The binder, an antibody Fv, covered a surface of the Caulobacter DUF6894 domain-containing protein where a helix lay alongside beta strands, mixing hydrophobic side chains with charged ones.

Target sequence: MTTFHFDIDSDGAATTEQVDAADAPAAIRQALLLVSEILRDHALCDHTAISLRISVRSQDEQVVWQGSARGLQPVVEDNDVKDPGETRADRPGSNPL

Starting binder: VH: QVQLVQSGAEVKKPGASVKVSCKGSGYMFQFFDIHWVRQAPGQRLEWIGEIDPSDGETKYNQKFKGRVTLTVDISASTAYMELSSLRSEDTAVYYCARPMYISNPLRFIIIWGQGTLVTVSS VL: DVVMTQSPLSLPVTPGEPASISCRSSQSLLDSNGNTYLNWYLQKPGQSPQLLIYGASNRFSGVPDRFSGSGSGTDFTLKISRVEAEDVGVYYCMQSLQTPYTFGQGTKVEIK

This is the structural model for those sequences.
């Protein structure tokens, strides 16, 4: 077992966690599972913008893996609601998307 | 799926101790805080404390004044709450709960265990 | 400790009617970054609590849009636009700004 460090920046909140794993591939698998769990928690919240960065560092400070996930909701303007197939909730007879 | 499964109901006498377990599954246990909350019959929910599994750091409701100890076993994905010097007013359902991920500043709870009834009677 | 006060404590409703639950905190739940640390939970009979609203106004996944939260600072409201039979239970507000985290007394919603 060796010590790795996960540097996590989730939506601007940064933390570092100590993780014991047999080797770098095992630490990387744990990082992948953690990313998936953070994404699942975000999906459970209706406000789904996300900015996630994670680095796996070995005990000697080498970065052995990095990952990121970014989701942004596009800005929606009123003049865009008239495209084919588009609807607005406040226009009678229109179907919402 | 993500879940917290607690140990079964306990019946204790005044002055005894109880230790409730809470096993997390379906997620990376060490990265998410565990909260403990109780509810006495007909009473509101009452926060007991929280533990960060990654470093064992705890925060306690001062109401329990050293009677509560929160611990974790990361290898077993299990949190424990021990309450000592039990009194009849400690009769309650005890819940473990997990918030959204550790770095989230809002600290709202999204996953609850099924609850453990602890009955303290002479 | 931050004291959380709910009203009413009992709220019998006819199905299809709106319902409104008030929650007041003894101090502001708004931090300097604009985050509001007020959450709403529903505890159905015989069940663990479940999250409805976080951050005063944000619906948790799977929560119907008939539920809405509003307010800021110290005064908060949960509204159910049309109560359904599955909505019965005890509603709690909770502050997560500072330890000890604290809950309101609960509002029991029941079909009359």
């Amino acid at each position: 077992m060796t010590t790795f460090h996960f540097d996590i920046d989730s939506d601007g909140a940064a933390t570092t966690e100590q993780v014991d794993a047999a080797d770098a591939p095992a630490a990387i698998r744990q990082a992948l599972l953690l990313v998936s769990e953070i994404l699942r928690d975000h999906a459970l919240c209706d406000h789904t913008a996300i900015s996630l960065r994670i680095s796996v560092r070995s005990q000697d400070e080498q970065v052995v893996w990095q990952g990121s996930a970014r989701g942004l909701q596009p800005v929606v303007e009123d003049n865009d609601v008239k495209d084919p197939g588009e609807t607005r909730a406040d226009r009678p007879g229109s179907n919402p998307l | 799926q993500v879940q917290l499964v607690q140990s079964g109901a306990e019946v204790k006498k005044p002055g005894a101790s109880v230790k409730v377990s809470c096993k997390g599954s379906g997620y990376m246990f060490q990265f998410f805080d565990i909260h403990w909350v109780r509810q006495a019959p007909g009473q509101r929910l009452e926060w007991i404390g929280e533990i960060d599994p990654s470093d064992g750091e705890t925060k306690y409701n001062q109401k329990f004044k050293g009677r509560v100890t929160l611990t974790v076993d990361i290898s077993a994905s299990t949190a424990y709450m021990e309450l000592s010097s039990l009194r009849s007013e400690d009769t309650a359902v005890y819940y473990c709960a997990r918030p959204m991920y550790i770095s989230n500043p809002l600290r709202f709870i999204i996953i609850w265990g099924q609850g453990t009834l602890v009955t303290v009677s002479s | 400790d931050v004291v959380m006060t709910q009203s009413p404590l009992s709220l019998p409703v006819t199905p299809g009617e709106p319902a409104s639950i008030s929650c007041r905190s003894s101090q502001s739940l708004l931090d300097s970054n604009g985050n509001t640390y007020l959450n709403w939970y529903l505890q159905k009979p015989g069940q663990s609590p479940q999250l409805l609203i976080y951050g005063a106004s944000n619906r948790f996944s799977g929560v119907p849009d008939r539920f809405s939260g509003s307010g800021s600072g110290t005064d908060f409201t949960l509204k159910i636009s049309r109560v359904e039979a599955e909505d019965v239970g005890v509603y709690y507000c909770m502050q997560s700004l500072q330890t000890p985290y604290t809950f309101g007394q609960g509002t029991k919603v029941e079909i009359k």

All structures and binding effects described here were predicted by computation, not measured in a laboratory. Binder residues are marked HC (heavy chain) or LC (light chain) and numbered sequentially along each chain; residues without a chain label belong to the target. Each candidate was made from, and compared with, the best design so far, called the template.

## Candidate 1: HC F31N and Y101K

Together, HC F31N and Y101K rendered the binder less sticky in the prediction. HC Phe31, in CDR-H1, had packed against Phe6, Ile8, Glu17 and Leu34, and HC Tyr101, in CDR-H3, against Ile38. The candidate could not be placed reliably. Losing aromatic cover over a largely hydrophobic patch probably hurt, but neither swap could be blamed alone.

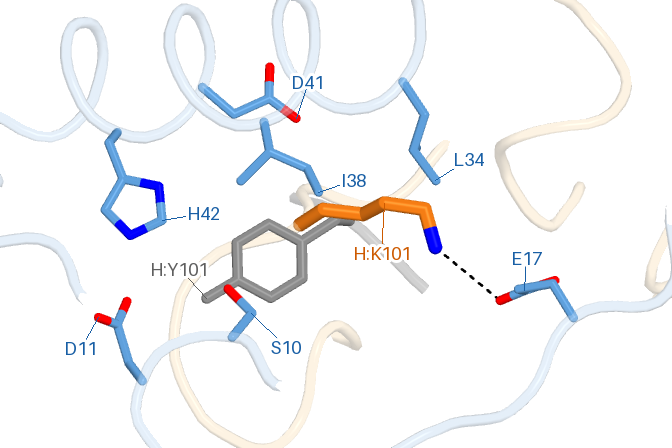
HC Y101K near Glu17, Leu34, Ile38 and Asp41, with the old side chain gray, the new one orange and target residues blue. Here and below, any dashes link polar atoms that lie close in one sampled model; some don't hold up in repeat predictions, and the text doesn't count them.

## Candidate 2: HC F32R

With HC F32R, the binder was predicted to bind about as well. This CDR-H1 position traded packing on Glu37 for salt bridges to Glu37 and Asp41 as the pose shifted, apparently an even exchange.

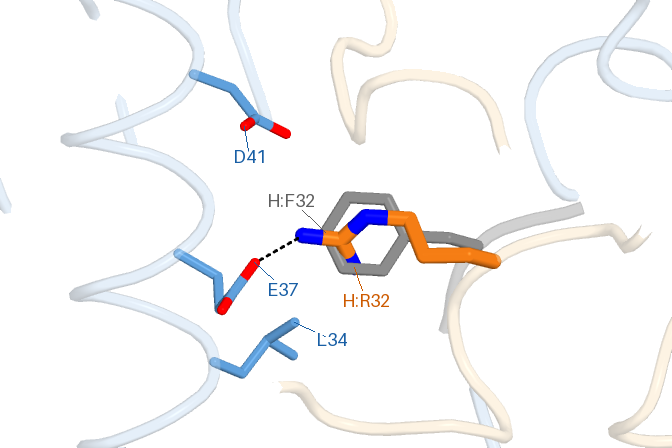
HC F32R beside Leu34, Glu37 and Asp41.

## Candidate 3: HC R98G

HC R98G left predicted affinity far lower. HC Arg98, at the base of CDR-H3, had formed a salt bridge with Asp41 on the helix. Glycine removed that charge and may have loosened the loop; no dependable pose emerged.

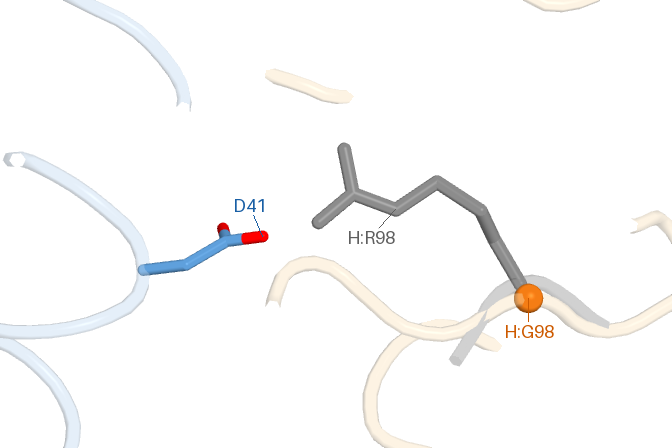
HC R98G near Asp41, with the candidate laid onto the template's pose.

## Candidate 4: HC M100Q

Following HC M100Q, the modelled complex showed essentially unchanged binding. The CDR-H3 methionine had rested on Asp41 and His42. Glutamine, similar in length, kept the Asp41 contact in a shifted pose, which seemed to suffice.

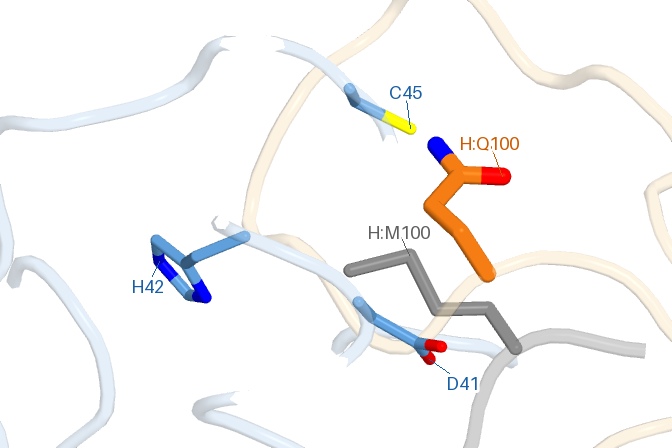
HC M100Q beside Asp41, His42 and Cys45.

## Candidate 5: HC I102K

The prediction for HC I102K was improved binding. Isoleucine had made no lasting contact from CDR-H3, whereas lysine lay against Thr15 and formed a salt bridge with Glu17, probably suiting this acidic spot on the strands. As the pose shifted, HC Tyr101 gained hydrogen bonds to both residues, although CDR-H1 lost some contacts. This candidate became the template.

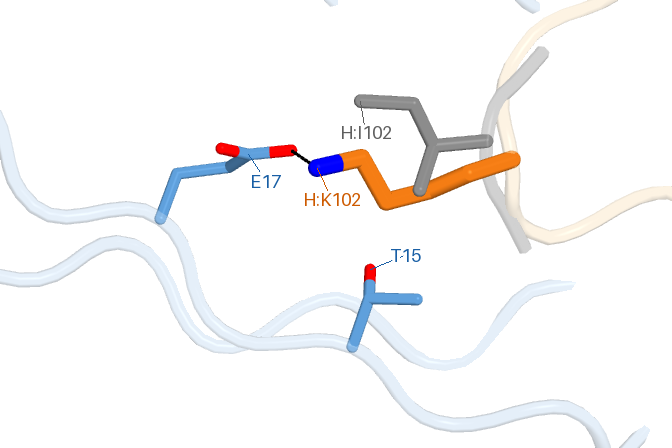
HC I102K beside Thr15 and Glu17.

## Candidate 6: HC L106Y

HC L106Y made the modelled binder bind better. Leucine at this CDR-H3 position had no steady partner, tyrosine only grazed His47, and HC Tyr27 lost its packing on Glu37. The contacts did not explain the gain, but the swap was carried forward.

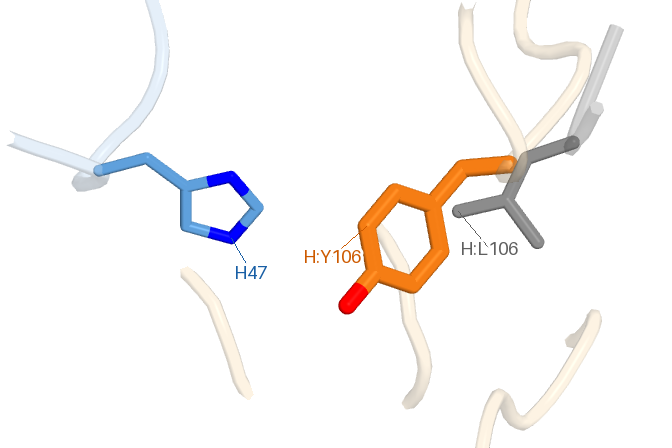
HC L106Y near His47.

## Candidate 7: HC R98Y

HC R98Y left the expected affinity much lower. In this template, arginine bridged to both Glu37 and Asp41, despite the like charge of Arg40 nearby. Tyrosine packed on Asp41 and hydrogen-bonded to it. Taken with the glycine result, this suggested that the site needed positive charge, for which bulk and a hydrogen bond were poor substitutes.

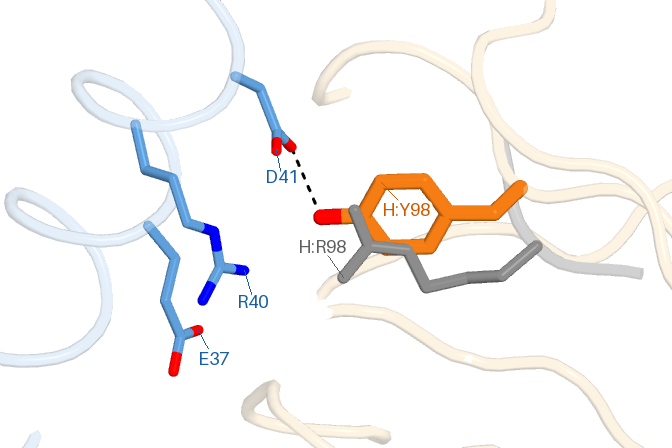
HC R98Y among Glu37, Arg40 and Asp41.

## Candidate 8: HC Y106E

After HC Y106E, the computed complex showed impaired binding. Glutamate, like tyrosine, merely brushed His47, but the pose moved and HC Lys102 lost its packing on Thr15. The cost may have been indirect, or may have reflected adding negative charge near an already acidic surface.

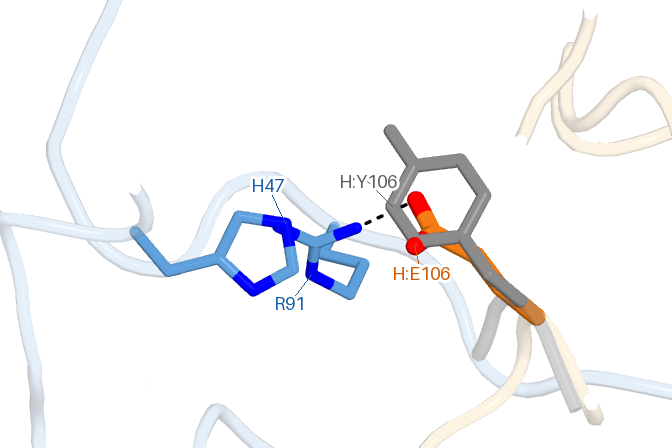
HC Y106E with His47 and Arg91.

## Candidate 9: HC M28T

For HC M28T, the calculation gave improved binding. Methionine in CDR-H1 had leaned on Gln30 and Leu33; threonine hydrogen-bonded to Glu37 through both backbone and side chain. In the shifted pose, the HC Gly26 backbone bonded to Arg40, HC Met100 packed on His42, and HC Ile110 met Asp41. Better seating along the helix was a plausible cause, and the swap joined the template.

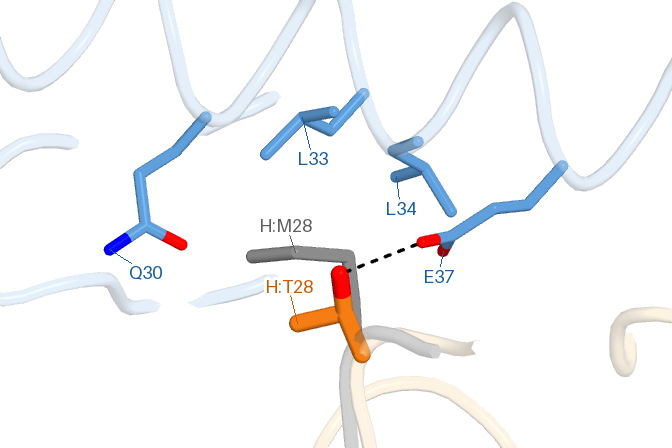
HC M28T beside Gln30, Leu33, Leu34 and Glu37.

## Candidate 10: HC S103Y

In the model, HC S103Y rendered the binder less sticky. Serine in CDR-H3 had scarcely reached Ser10 and Ala13, while tyrosine packed against both. Added contact did not account for a loss, though the ring may have been too bulky to sit comfortably on the strands.

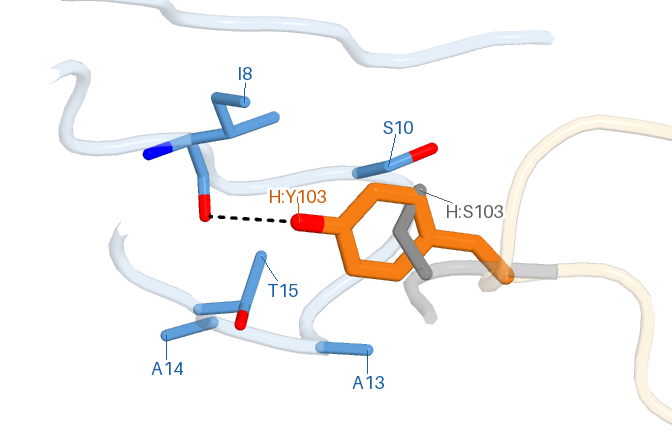
HC S103Y near Ile8, Ser10, Ala13 and Thr15.

## Candidate 11: HC Y27D

HC Y27D was predicted to make the binder bind worse. The CDR-H1 tyrosine had only skimmed Glu37 and Arg40. In a shifted pose, aspartate formed a salt bridge with Arg29, a backbone hydrogen bond to Gln30 and packing on Leu33. Meanwhile, hydrogen bonds from HC Gly26 to Arg40, the HC Thr28 backbone to Glu37 and HC Tyr101 to Glu17 disappeared. A new salt bridge thus did not guarantee a net gain.

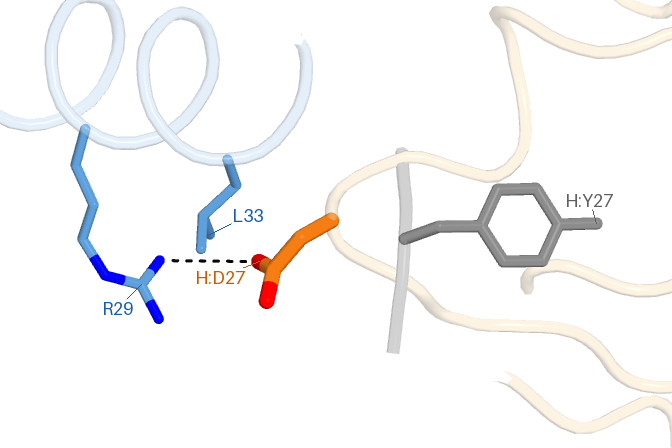
HC Y27D near Arg29 and Leu33, with the old binder laid onto the new pose.

## Candidate 12: LC Y54F

LC Y54F left predicted affinity about where it was. This framework tyrosine had packed on Cys45 and hydrogen-bonded to the Asp46 backbone. Phenylalanine kept Cys45 and added His47 as the pose shifted, so the hydroxyl appeared dispensable.

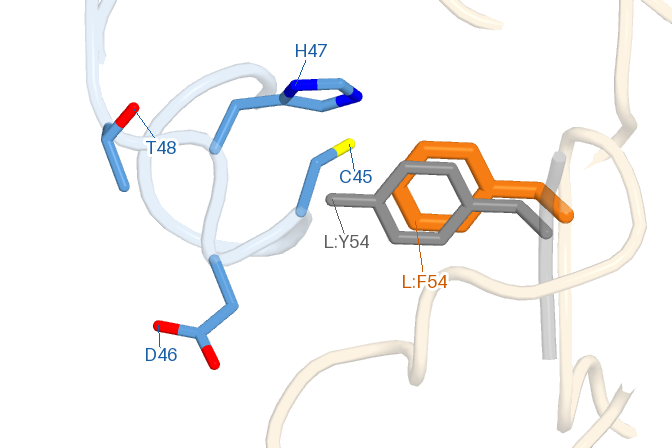
LC Y54F beside Cys45, Asp46, His47 and Thr48.

## Candidate 13: HC Y101N

Following HC Y101N, modelled binding was severely impaired. Tyrosine had spanned strands and helix, packing on Ile8, Glu17, Leu34 and Ile38 and hydrogen-bonding to Thr15 and Glu17. Asparagine retained only Ile38, the pose moved, and HC Phe32, Met100 and Lys102 each lost packing. The small polar side chain probably could not fill the ring's space.

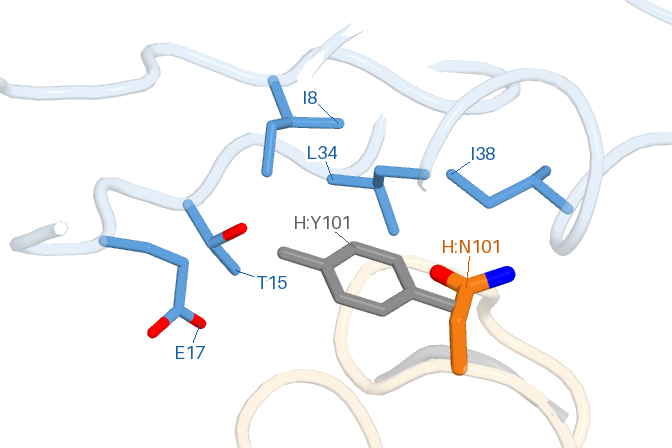
HC Y101N among Ile8, Thr15, Glu17, Leu34 and Ile38.

## Candidate 14: HC Y27R

The computed result for HC Y27R was roughly unaltered binding. Arginine exchanged tyrosine's faint contacts for packing on Leu33 and a backbone bond to Gln30. The pose shifted and lost the same HC Gly26 and Thr28 backbone bonds as with aspartate, so those losses alone could not explain aspartate's penalty. Its negative charge may have contributed.

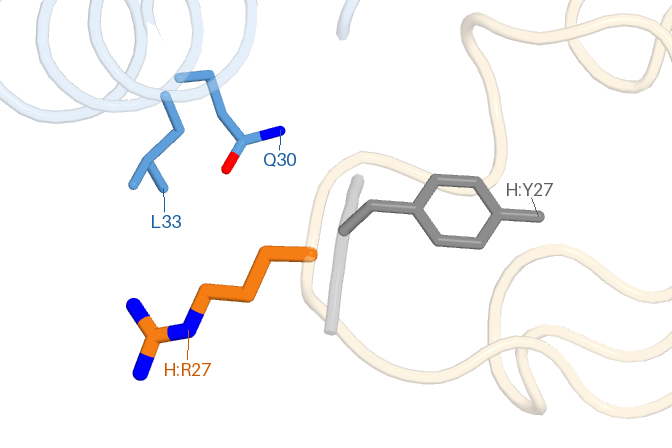
HC Y27R near Gln30 and Leu33, with the old binder laid onto the new pose.

## Candidate 15: HC S103T and N104F

HC S103T and N104F together rendered the binder stickier in the prediction. Threonine turned serine's glancing contacts into packing on Ser10, Ala13 and Thr15. Phenylalanine settled on His42 and Cys45, where asparagine had held no stable contact. The pose shifted, and HC Tyr101 traded its Thr15 hydrogen bond for packing. Broader CDR-H3 coverage probably helped, although the two contributions could not be separated. Both swaps entered the template.

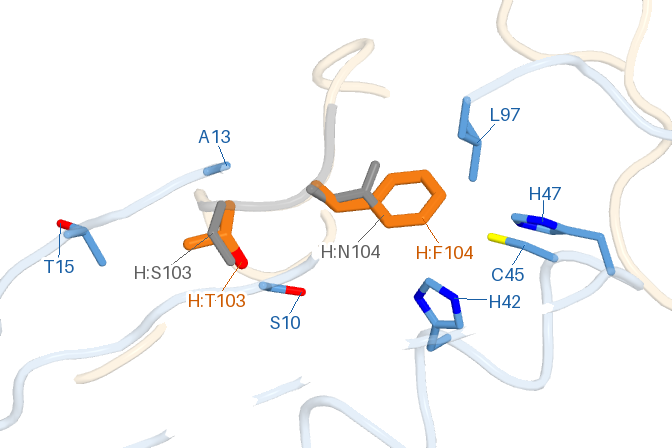
HC S103T and N104F near Ser10, Ala13, Thr15, His42 and Cys45.

## Candidate 16: HC Y101F

HC Y101F made no appreciable difference to predicted binding. Phenylalanine lost the hydrogen bond to Glu17 but preserved all of tyrosine's packing. Set beside the asparagine result, this pointed to the ring as the important part.

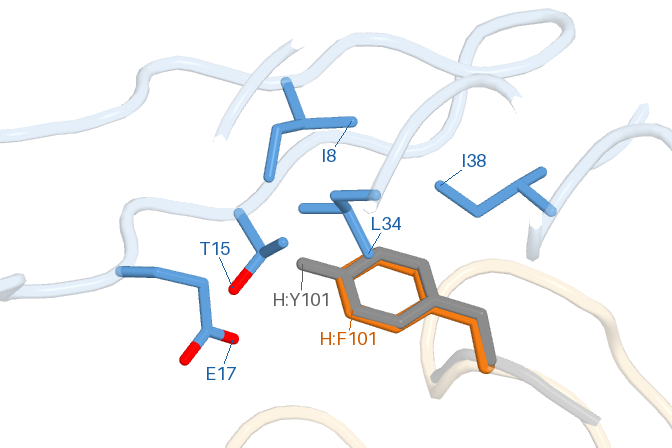
HC Y101F among Ile8, Thr15, Glu17, Leu34 and Ile38.

## Candidate 17: HC T28L

HC T28L left computed affinity near the template's. Leucine gave up the side-chain hydrogen bond to Glu37, kept the backbone one, and packed on Leu33, Leu34 and Glu37. Either packing compensated, or the shared backbone bond mattered more.

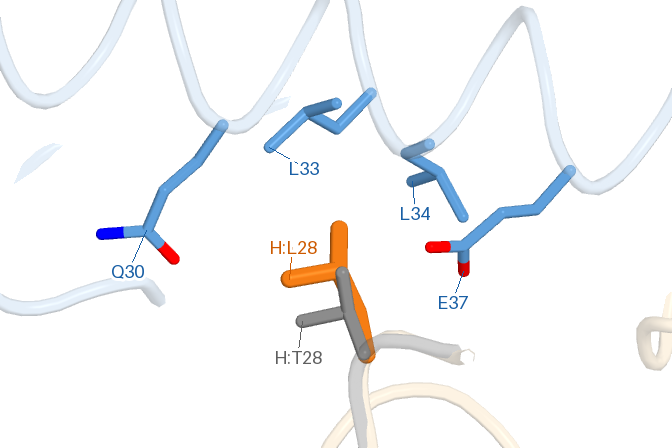
HC T28L beside Gln30, Leu33, Leu34 and Glu37.

## What the target wanted

The best design was candidate 15, carrying HC M28T, I102K, S103T, N104F and L106Y. It was predicted to bind far better than the starting binder, with a confidently modelled interface.

Final binder: VH: QVQLVQSGAEVKKPGASVKVSCKGSGYTFQFFDIHWVRQAPGQRLEWIGEIDPSDGETKYNQKFKGRVTLTVDISASTAYMELSSLRSEDTAVYYCARPMYKTFPYRFIIIWGQGTLVTVSS VL: DVVMTQSPLSLPVTPGEPASISCRSSQSLLDSNGNTYLNWYLQKPGQSPQLLIYGASNRFSGVPDRFSGSGSGTDFTLKISRVEAEDVGVYYCMQSLQTPYTFGQGTKVEIK

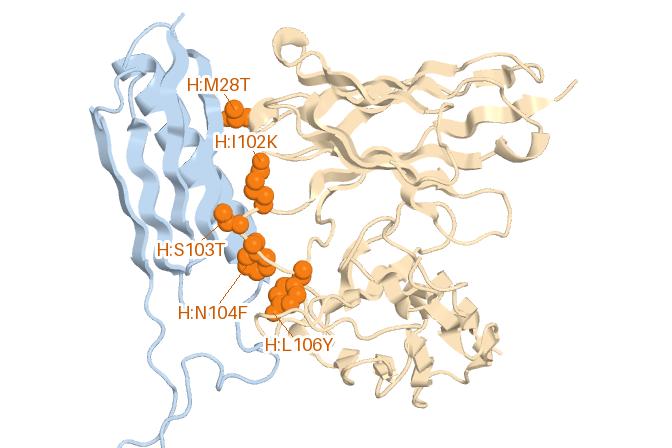
The whole final complex, with the target pale blue, the binder pale orange and side chains that differ from the start as orange spheres.

The predictions favored two anchors in CDR-H3: a positive arginine at HC 98 facing Asp41, and an aromatic ring at HC 101 lying across Ile8, Leu34 and Ile38. Around them, they favored lysine at HC 102 for Glu17 and, tested as a pair, a compact threonine at HC 103 with phenylalanine at HC 104. Tyrosine was preferred at HC 106, for unclear reasons.

In CDR-H1, threonine or leucine served at HC 28, each with its backbone bonded to Glu37, while HC Phe31 covered Phe6, Val19 and Leu34. LC Tyr54, Phe60 and Ser61 lay against the helix end at Leu44 and Cys45, and phenylalanine did about as well at LC 54.

The predictions argued most strongly against removing the charge at HC 98 or putting a small polar residue at HC 101. They also disfavored a bulky ring at HC 103 and acidic side chains at HC 27 or HC 106.